# Side-chain replacements in a minibinder against taurine dioxygenase

The target was taurine dioxygenase from Balneolaceae.

Target sequence: MENKENLVDVQLIRDMLYDDDGYVKEFSNASIQSFGEFKQHFKESLLAREMDELRRAGHKIKPVAMMLKLDPVIEMYDTSKTYLEENRSTEELADLADDMETYCDTVIAEFQELV

Starting binder sequence: LARLRRKREEFLADLREKGEALARREGATEADLDELFKAAFGAFDKVNPDEEDEEEDADLTEDELDEKFIEVFQEFLRRTHELRQEARRILRAQ

Predicted complex (target, then binder):
Amino acid sequence: MENKENLVDVQLIRDMLYDDDGYVKEFSNASIQSFGEFKQHFKESLLAREMDELRRAGHKIKPVAMMLKLDPVIEMYDTSKTYLEENRSTEELADLADDMETYCDTVIAEFQELV
Amino acid sequence: LARLRRKREEFLADLREKGEALARREGATEADLDELFKAAFGAFDKVNPDEEDEEEDADLTEDELDEKFIEVFQEFLRRTHELRQEARRILRAQ
């Protein structure tokens, strides 16, 4: 399967961080940790149907996801709130959590190349 | 935005003081400054927006608030970089 394009825009990150290699490495390490924690917090909150915890997870990741233009994170988060409001099946929640985890794992792997 | 800016102003004031003090210390190196500012960069999560910051500007739409948070964050990065450059100028003048 061919990867169509990178999710992490390295030039955007470098422009934001004044082309400083040290800043890029620290930002990448922080992002690896943030997306790792987010994917677990998102999954746990969604499957437990804990709307308050789900919103906390989303609020924490949203600034970095928006800055990096990782729209699918925002879209899946918004969808997760709708799923809970509509009382969707646990299978649907699990599928969404898996999709988010897969996306976040790809983002993390790309950041790992920048450390 | 006022609460978020205040948190970040306090962070920047502390960082400025530490950076200038380190830059003036006998025997200090550029590597010492680099470590200070790398550690500061790793601590940015402590001054990220929280629910109280979002509630302060509840009259804005979610999209408007998000755009402003990004804008203020970019300003914060710029000012942190400026503090690093100023500390380096002080060190090099020693």

All structures and binding outcomes described here were computed rather than measured.

## Trial 1: L77Y/R78I

The starting binder served as the first parent sequence. In its third helix, L77Y/R78I replaced Leu77, which lay against target Met16 and Leu17, and Arg78, which grazed target Tyr18. Predicted binding was reduced, and the pair was dropped. The variant could not be placed reliably on the target, so no contacts were available to explain the loss.

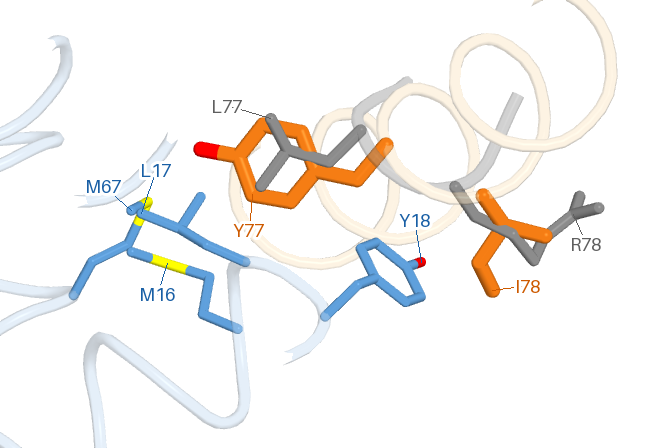
L77Y/R78I overlaid on the parent pose near target Met16, Leu17 and Tyr18, with old side chains gray, new ones orange and target residues blue. Dashes in these pictures mark polar contacts in a single prediction; the text goes by what most predictions agree on, which may be fewer bonds.

## Trial 2: N48W/D66A

Binder Asn48, in helix 2, had no stable partner, while Asp66, in helix 3, touched target Met66 and formed a salt bridge with target Lys62. N48W/D66A was predicted to be strongly beneficial and entered the parent sequence.

Trp48 settled against target Pro63 and Val64 and hydrogen-bonded to the Lys60 backbone, and Ala66 fitted against target Pro63 and Met66. Covering this nonpolar patch probably outweighed the lost salt bridge, although neither replacement was tested alone.

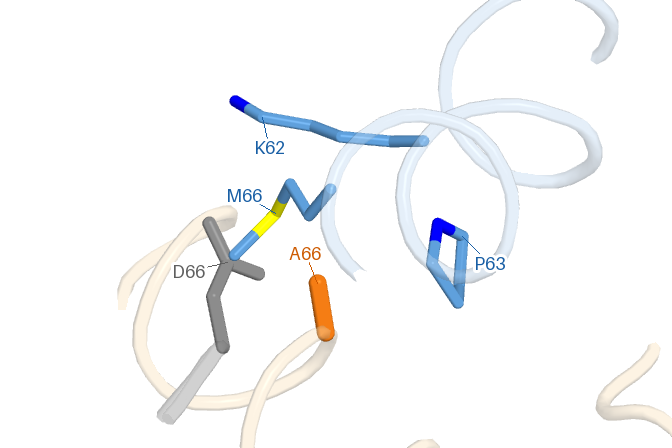
D66A beside target Lys62, Pro63 and Met66.

## Trial 3: D63E/A66L

D63E/A66L lengthened two helix 3 side chains: Asp63, salt-bridged to target Lys62, and Ala66, seated on target Pro63 and Met66. Predicted binding was greatly reduced, and the parent sequence was retained.

Glu63 found no lasting partner, Leu66 kept only target Met66, and binder Glu54 and Glu62 lost their hydrogen bonds to target His59. Either longer side chain may have disturbed the close approach of the helix.

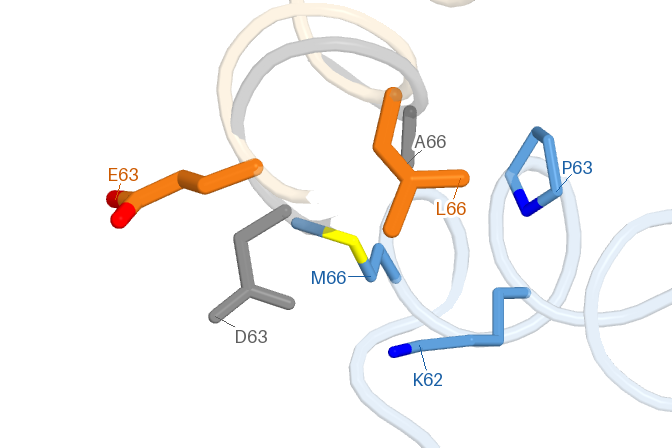
D63E/A66L with target Lys62, Pro63 and Met66.

## Trial 4: E62S/A66V

Binder Glu62, in helix 3, hydrogen-bonded to target His59 and Tyr77 and formed salt bridges with Lys62 and Lys81, despite the nearby negative charge of target Asp78. E62S/A66V shortened it and added branching at Ala66, over target Pro63 and Met66. The pair was predicted to be strongly deleterious and was discarded.

Ser62 only brushed target Lys62, and Val66 touched Met66 but not Pro63. Both the dismantled polar network and the extra bulk plausibly contributed.

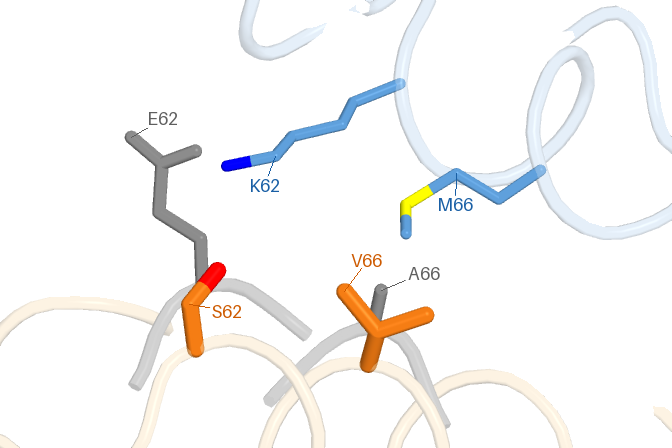
E62S/A66V near target Lys62 and Met66, with the parent overlaid on the new pose.

## Trial 5: P49R/E51A

P49R/E51A replaced Pro49, a helix 2 residue without a consistent target contact, and Glu51, a loop residue salt-bridged to target Arg56. Predicted binding was greatly improved, and both replacements were carried forward.

Arg49 lay along target Ala30 and Ser31 and hydrogen-bonded to Ser31 and Ser34. Binder Trp48 also reached target Met67, and binder Asp50 paired with target Lys60. These gains apparently exceeded the losses: Ala51 had no partner, and binder Phe44 and Glu54 left target Ala30 and His59, respectively.

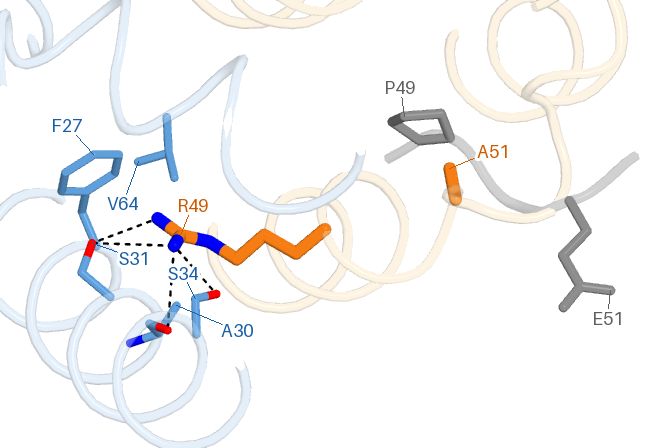
P49R/E51A near target Ala30, Ser31 and Ser34, with the parent overlaid on the new pose.

## Trial 6: E62Y/H81L

In helix 3, E62Y/H81L replaced the glutamate engaging target His59, Lys62, Tyr77 and Lys81, and the histidine resting on target Tyr18. A large reduction in predicted binding followed, leaving the parent sequence in place. No dependable model of the complex emerged. Tyrosine lacks the charge needed for the lysine salt bridges, but that explanation remained conjecture.

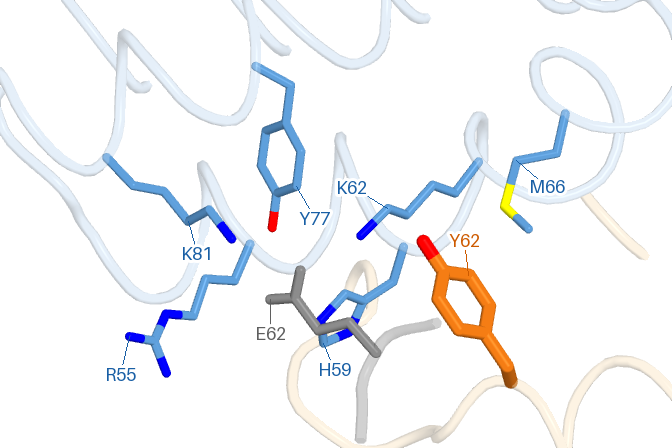
E62Y overlaid on the parent pose among target His59, Lys62, Tyr77 and Lys81.

## Trial 7: I70E/L77A

Binder Ile70 covered target Pro63, Met66 and Met67, and Leu77, further along helix 3, contacted target Leu17. I70E/L77A was predicted to be strongly deleterious and was not kept.

Glu70 retained only target Met67, and Ala77 skimmed target Tyr18. In helix 2, Phe41 and Arg49 also lost contacts. A carboxylate probably suited the nonpolar patch poorly, though its effect was not separated from that of the alanine.

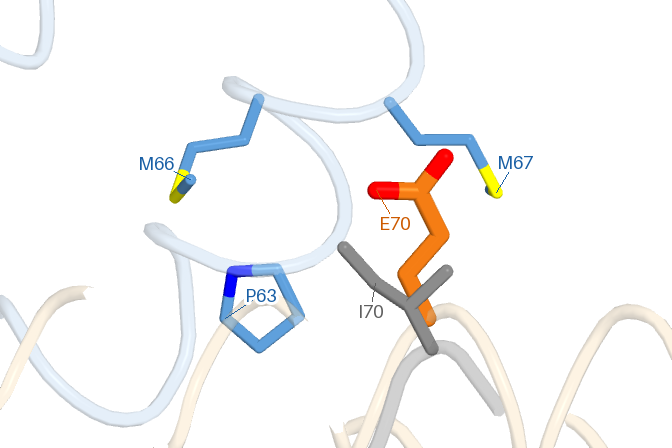
I70E against target Pro63, Met66 and Met67.

## Trial 8: K38H/H81V

K38H/H81V altered Lys38, which extended from helix 2 across target Gly22 and Glu26, and His81, the neighbor of target Tyr18. Predicted binding was sharply reduced, so the parent sequence stood. The variant's placement was too uncertain to reveal why, although it shared the loss of His81 with trial 6.

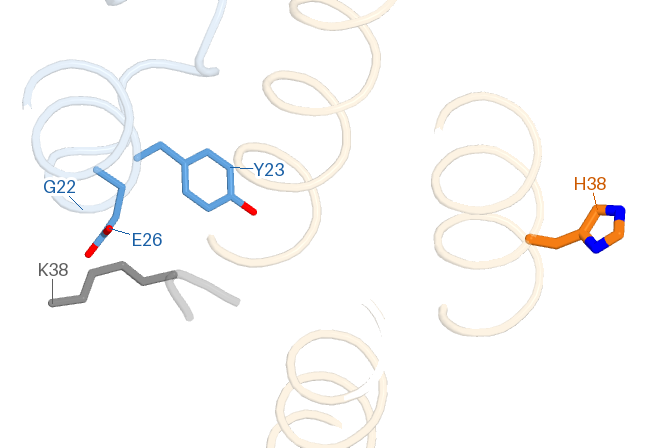
K38H overlaid on the parent pose beside target Gly22, Tyr23 and Glu26.

## Trial 9: F41G/D45V

In binder helix 2, Phe41 nestled among target Leu17, Tyr23, Glu26 and Phe27, whereas Asp45 lightly touched target Glu26, Phe27 and Ala30. F41G/D45V was predicted to be strongly deleterious and was rejected.

Gly41 kept only marginal contacts. Val45 engaged target Phe27, Ala30 and Val64, while binder Arg49 moved from target Ser31 toward Gln33 and Glu37. Valine's new packing probably could not offset losing the aromatic ring, and glycine may also have loosened the helix.

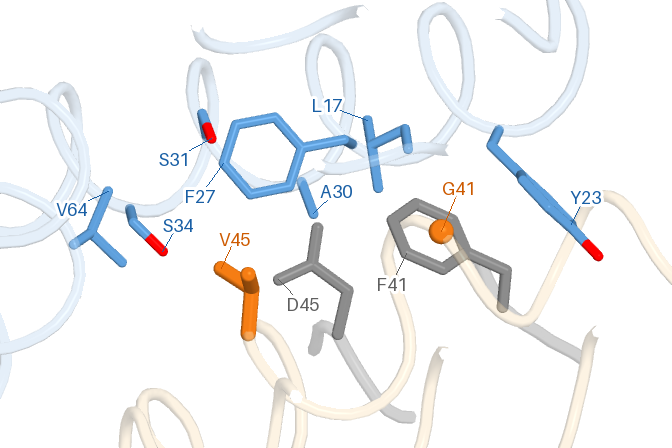
F41G/D45V near target Leu17, Tyr23, Phe27 and Ala30, with the parent overlaid on the new pose.

## Trial 10: R49K/I70L

R49K/I70L preserved the charge of Arg49, hydrogen-bonded to target Ser31 and Ser34, and the hydrophobicity of Ile70, set against target Pro63, Met66 and Met67. Predicted binding was reduced, and neither replacement was adopted.

Lys49 lay on target Ala30 and Ser31 without the hydrogen bonds, and Leu70 reached only target Met67. Side-chain shape therefore seemed to matter beyond chemical class.

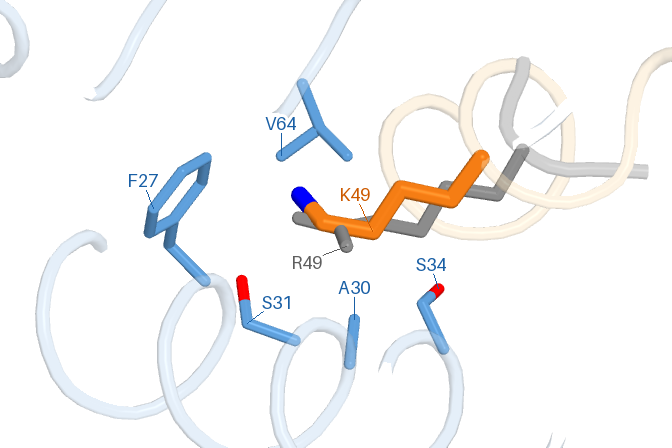
R49K beside target Ala30, Ser31 and Ser34.

## Trial 11: R78W/H81W

R78W/H81W introduced tryptophans into helix 3 near target Tyr18, which Arg78 had grazed and His81 had contacted more fully. The predicted effect was strongly deleterious, and the parent sequence was kept. Crowding by the large rings was conceivable, but there was no trustworthy bound structure to show it.

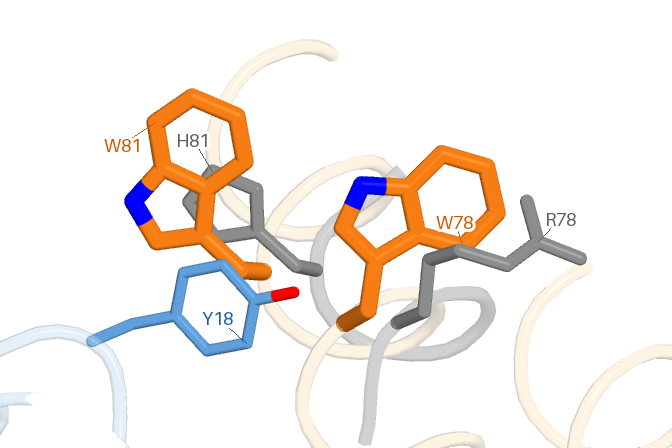
R78W/H81W overlaid on the parent pose next to target Tyr18.

## Trial 12: R49L/E67I

Binder Arg49 bonded to target Ser31 and Ser34, while Glu67, in helix 3, scarcely reached target Met66. With R49L/E67I, predicted binding was greatly reduced, and the variant was set aside.

Leu49 made no persistent contact, Ile67 stayed peripheral, and binder Trp48 lost target Pro63. The likelier cause was the leucine, which lacks both the reach and the hydrogen-bond donors of the arginine side chain.

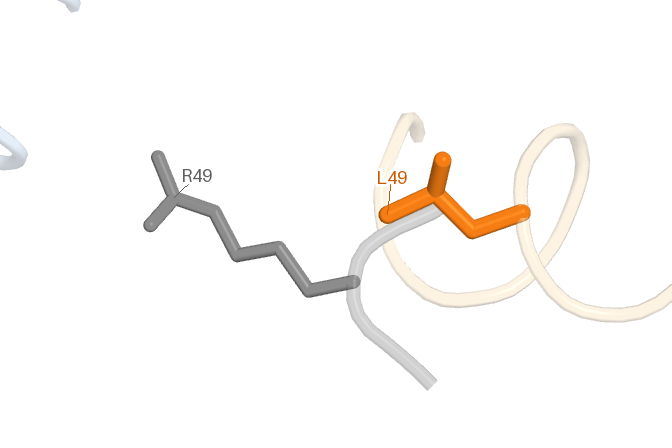
R49L with the parent overlaid on the new pose and no target residue close enough to be drawn.

## Trial 13: E52Y/I70T

E52Y/I70T replaced loop residue Glu52, in glancing contact with target Lys60, and Ile70, on target Pro63, Met66 and Met67. The combination was predicted to be deleterious and was not retained.

Tyr52 spread over target Arg56, His59 and Lys60. Thr70 kept target Met67 and hydrogen-bonded to the Pro63 backbone, but lost the rest of isoleucine's packing. The added contacts apparently did not compensate for the thinner nonpolar coverage.

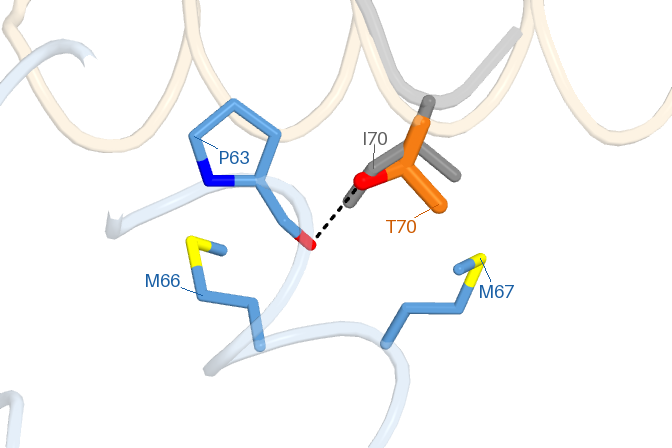
I70T with target Pro63, Met66 and Met67.

## Trial 14: F37D/F73M

F37D/F73M removed two binder rings: Phe37 in helix 2, at the edge of target Tyr23, and Phe73 in helix 3, against target Phe27 and Met67. Predicted binding was much reduced, and the parent sequence remained.

Neither new side chain held a contact, and the binder shifted, its Lys38 leaving target Gly22 and Glu26 and its Phe41 leaving target Leu17. One or both rings may have helped seat the helices.

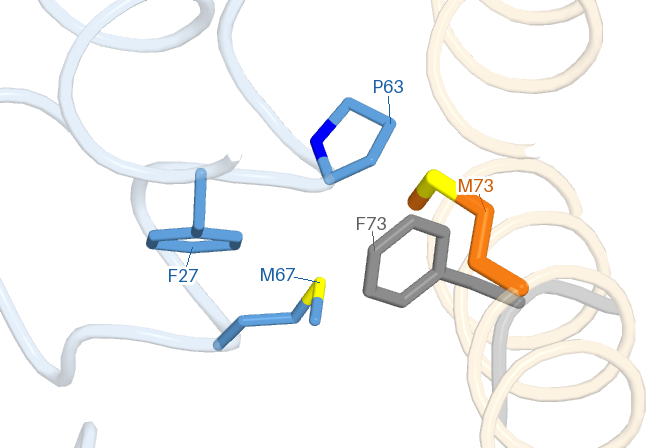
F73M near target Phe27, Pro63 and Met67.

## Trial 15: R49S/L77A

R49S/L77A shortened Arg49, which engaged target Ala30, Ser31 and Ser34, and Leu77, which met target Leu17. This pair was predicted to be deleterious and was dropped.

Ser49 had no stable partner, and Ala77 merely brushed target Tyr18. Binder Phe41 lost target Phe27, and binder Trp48 lost target Val64 and Met67. As in trial 12, removing the arginine may have unsettled the adjacent tryptophan.

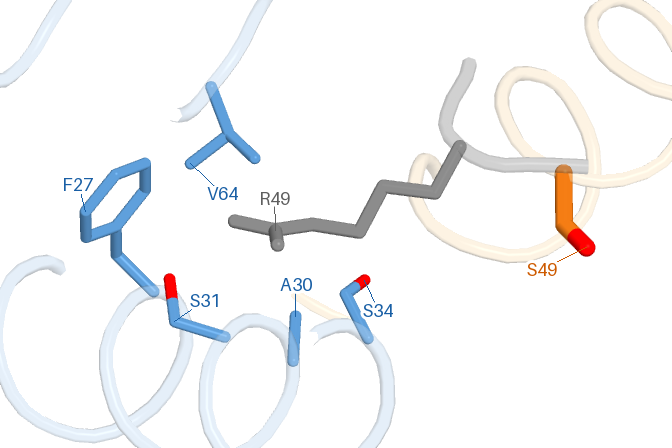
R49S near target Ala30, Ser31 and Ser34.

## Trial 16: L77A/R84K

In helix 3, L77A/R84K shortened the leucine touching target Leu17 and replaced the arginine salt-bridged to target Asp20. Predicted binding was improved, and this variant became the parent sequence.

Lys84 preserved the salt bridge, and Ala77 lightly touched target Met16, Leu17 and Tyr18. Binder Phe73, Arg78 and Thr80 gained contacts with target Leu17, Tyr18 and Tyr23, respectively. Alanine may have let its neighbors approach, although lysine's contribution was not isolated. The losses in trials 7 and 15 thus more likely arose from I70E and R49S.

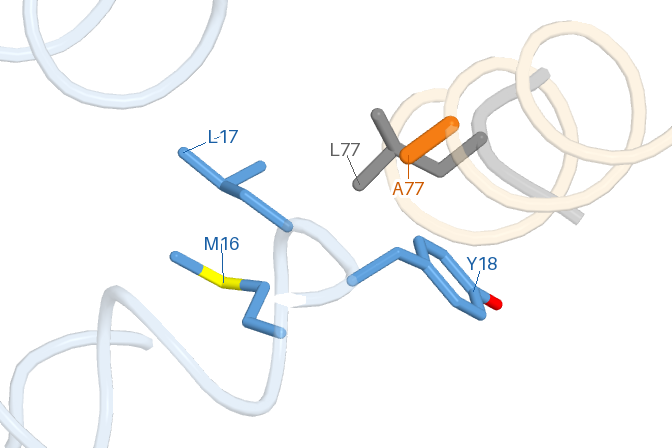
L77A beside target Met16, Leu17 and Tyr18.

## Trial 17: K38Q/D45V

K38Q/D45V removed two charges from helix 2, where Lys38 lay on target Gly22 and Glu26, and Asp45 skimmed target Glu26, Phe27 and Ala30. Predicted binding was essentially unchanged, and the parent sequence was retained.

Gln38 kept lysine's contacts and hydrogen-bonded to target Glu26, while Val45 grazed target Ala30. Binder Arg49 exchanged its bonds to the target backbone for a salt bridge with target Glu37, and binder Phe41 lost target Phe27. Gains and losses seemingly balanced.

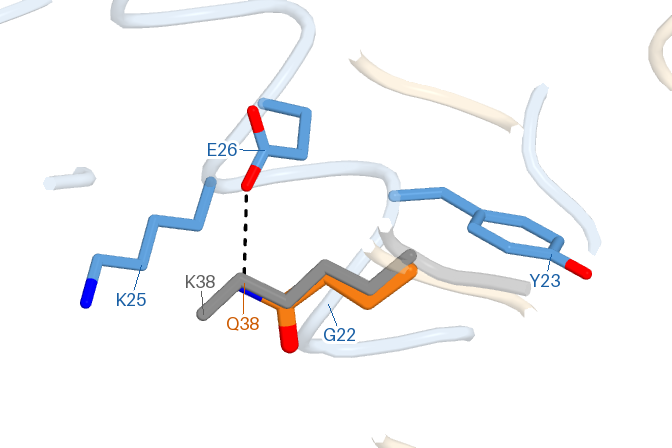
K38Q with target Gly22, Tyr23, Lys25 and Glu26.

## Trial 18: R49K/I70R

In the parent sequence, Arg49 hydrogen-bonded to target Ser31 and Ser34 and to the backbone of Phe27 and Ala30, while Ile70 covered target Pro63, Met66 and Met67. R49K/I70R was predicted to be strongly deleterious and was rejected.

Lys49 bonded to target Ser34 and Glu37 but not to the backbone, and Arg70 kept only target Met67. Binder Phe37 and Phe41 also lost contacts. The penalty exceeded that of R49K/I70L, suggesting that charge at position 70 was especially costly, though the parent sequences differed.

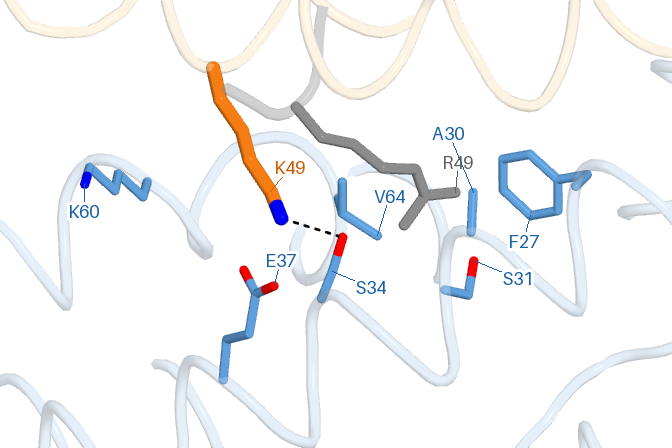
R49K near target Phe27, Ala30, Ser31, Ser34 and Glu37.

## The resulting design and the target's preferences

The best design carried N48W/P49R/E51A/D66A/L77A/R84K. Its interface was modelled with confidence, and its predicted binding was greatly improved over the start.

Final binder sequence: LARLRRKREEFLADLREKGEALARREGATEADLDELFKAAFGAFDKVWRDAEDEEEDADLTEDELAEKFIEVFQEFARRTHELKQEARRILRAQ

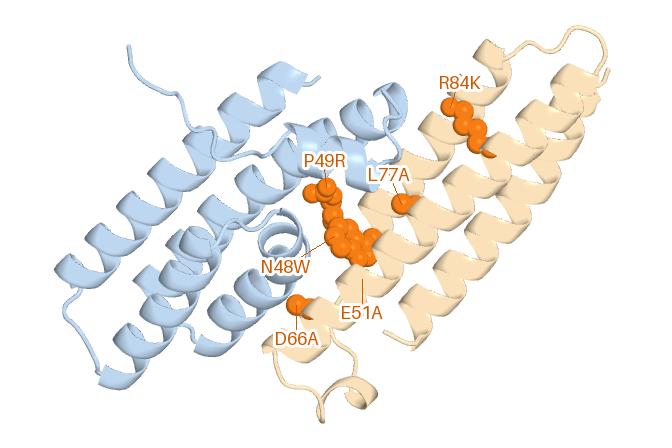
The final complex, with the target pale blue, the binder pale orange and side chains differing from the start as orange spheres.

Because replacements came in pairs, preferences at single positions remained inferences. The predictions favored an aromatic core: binder Phe41 and Phe73 around target Leu17 and Phe27, and binder Trp48 on target Pro63, Val64 and Met67. Beside it, a small Ala66 and a branched, nonpolar Ile70 best covered target Pro63 and Met66.

The favored polar anchors were binder Arg49, donating hydrogen bonds around target Ser31 and Ser34, and binder Glu62, whose carboxylate met target His59, Lys62, Tyr77 and Lys81. Toward the end of helix 3, the best arrangement combined a small Ala77, His81 against target Tyr18, and a positive Lys84 opposite target Asp20. Glutamine at binder position 38 and valine at 45 were tolerated together.

The predictions argued against adding bulk at binder position 66, placing polar or charged groups at 70, removing the core rings, or replacing Arg49, Glu62 or, with less structural support, His81.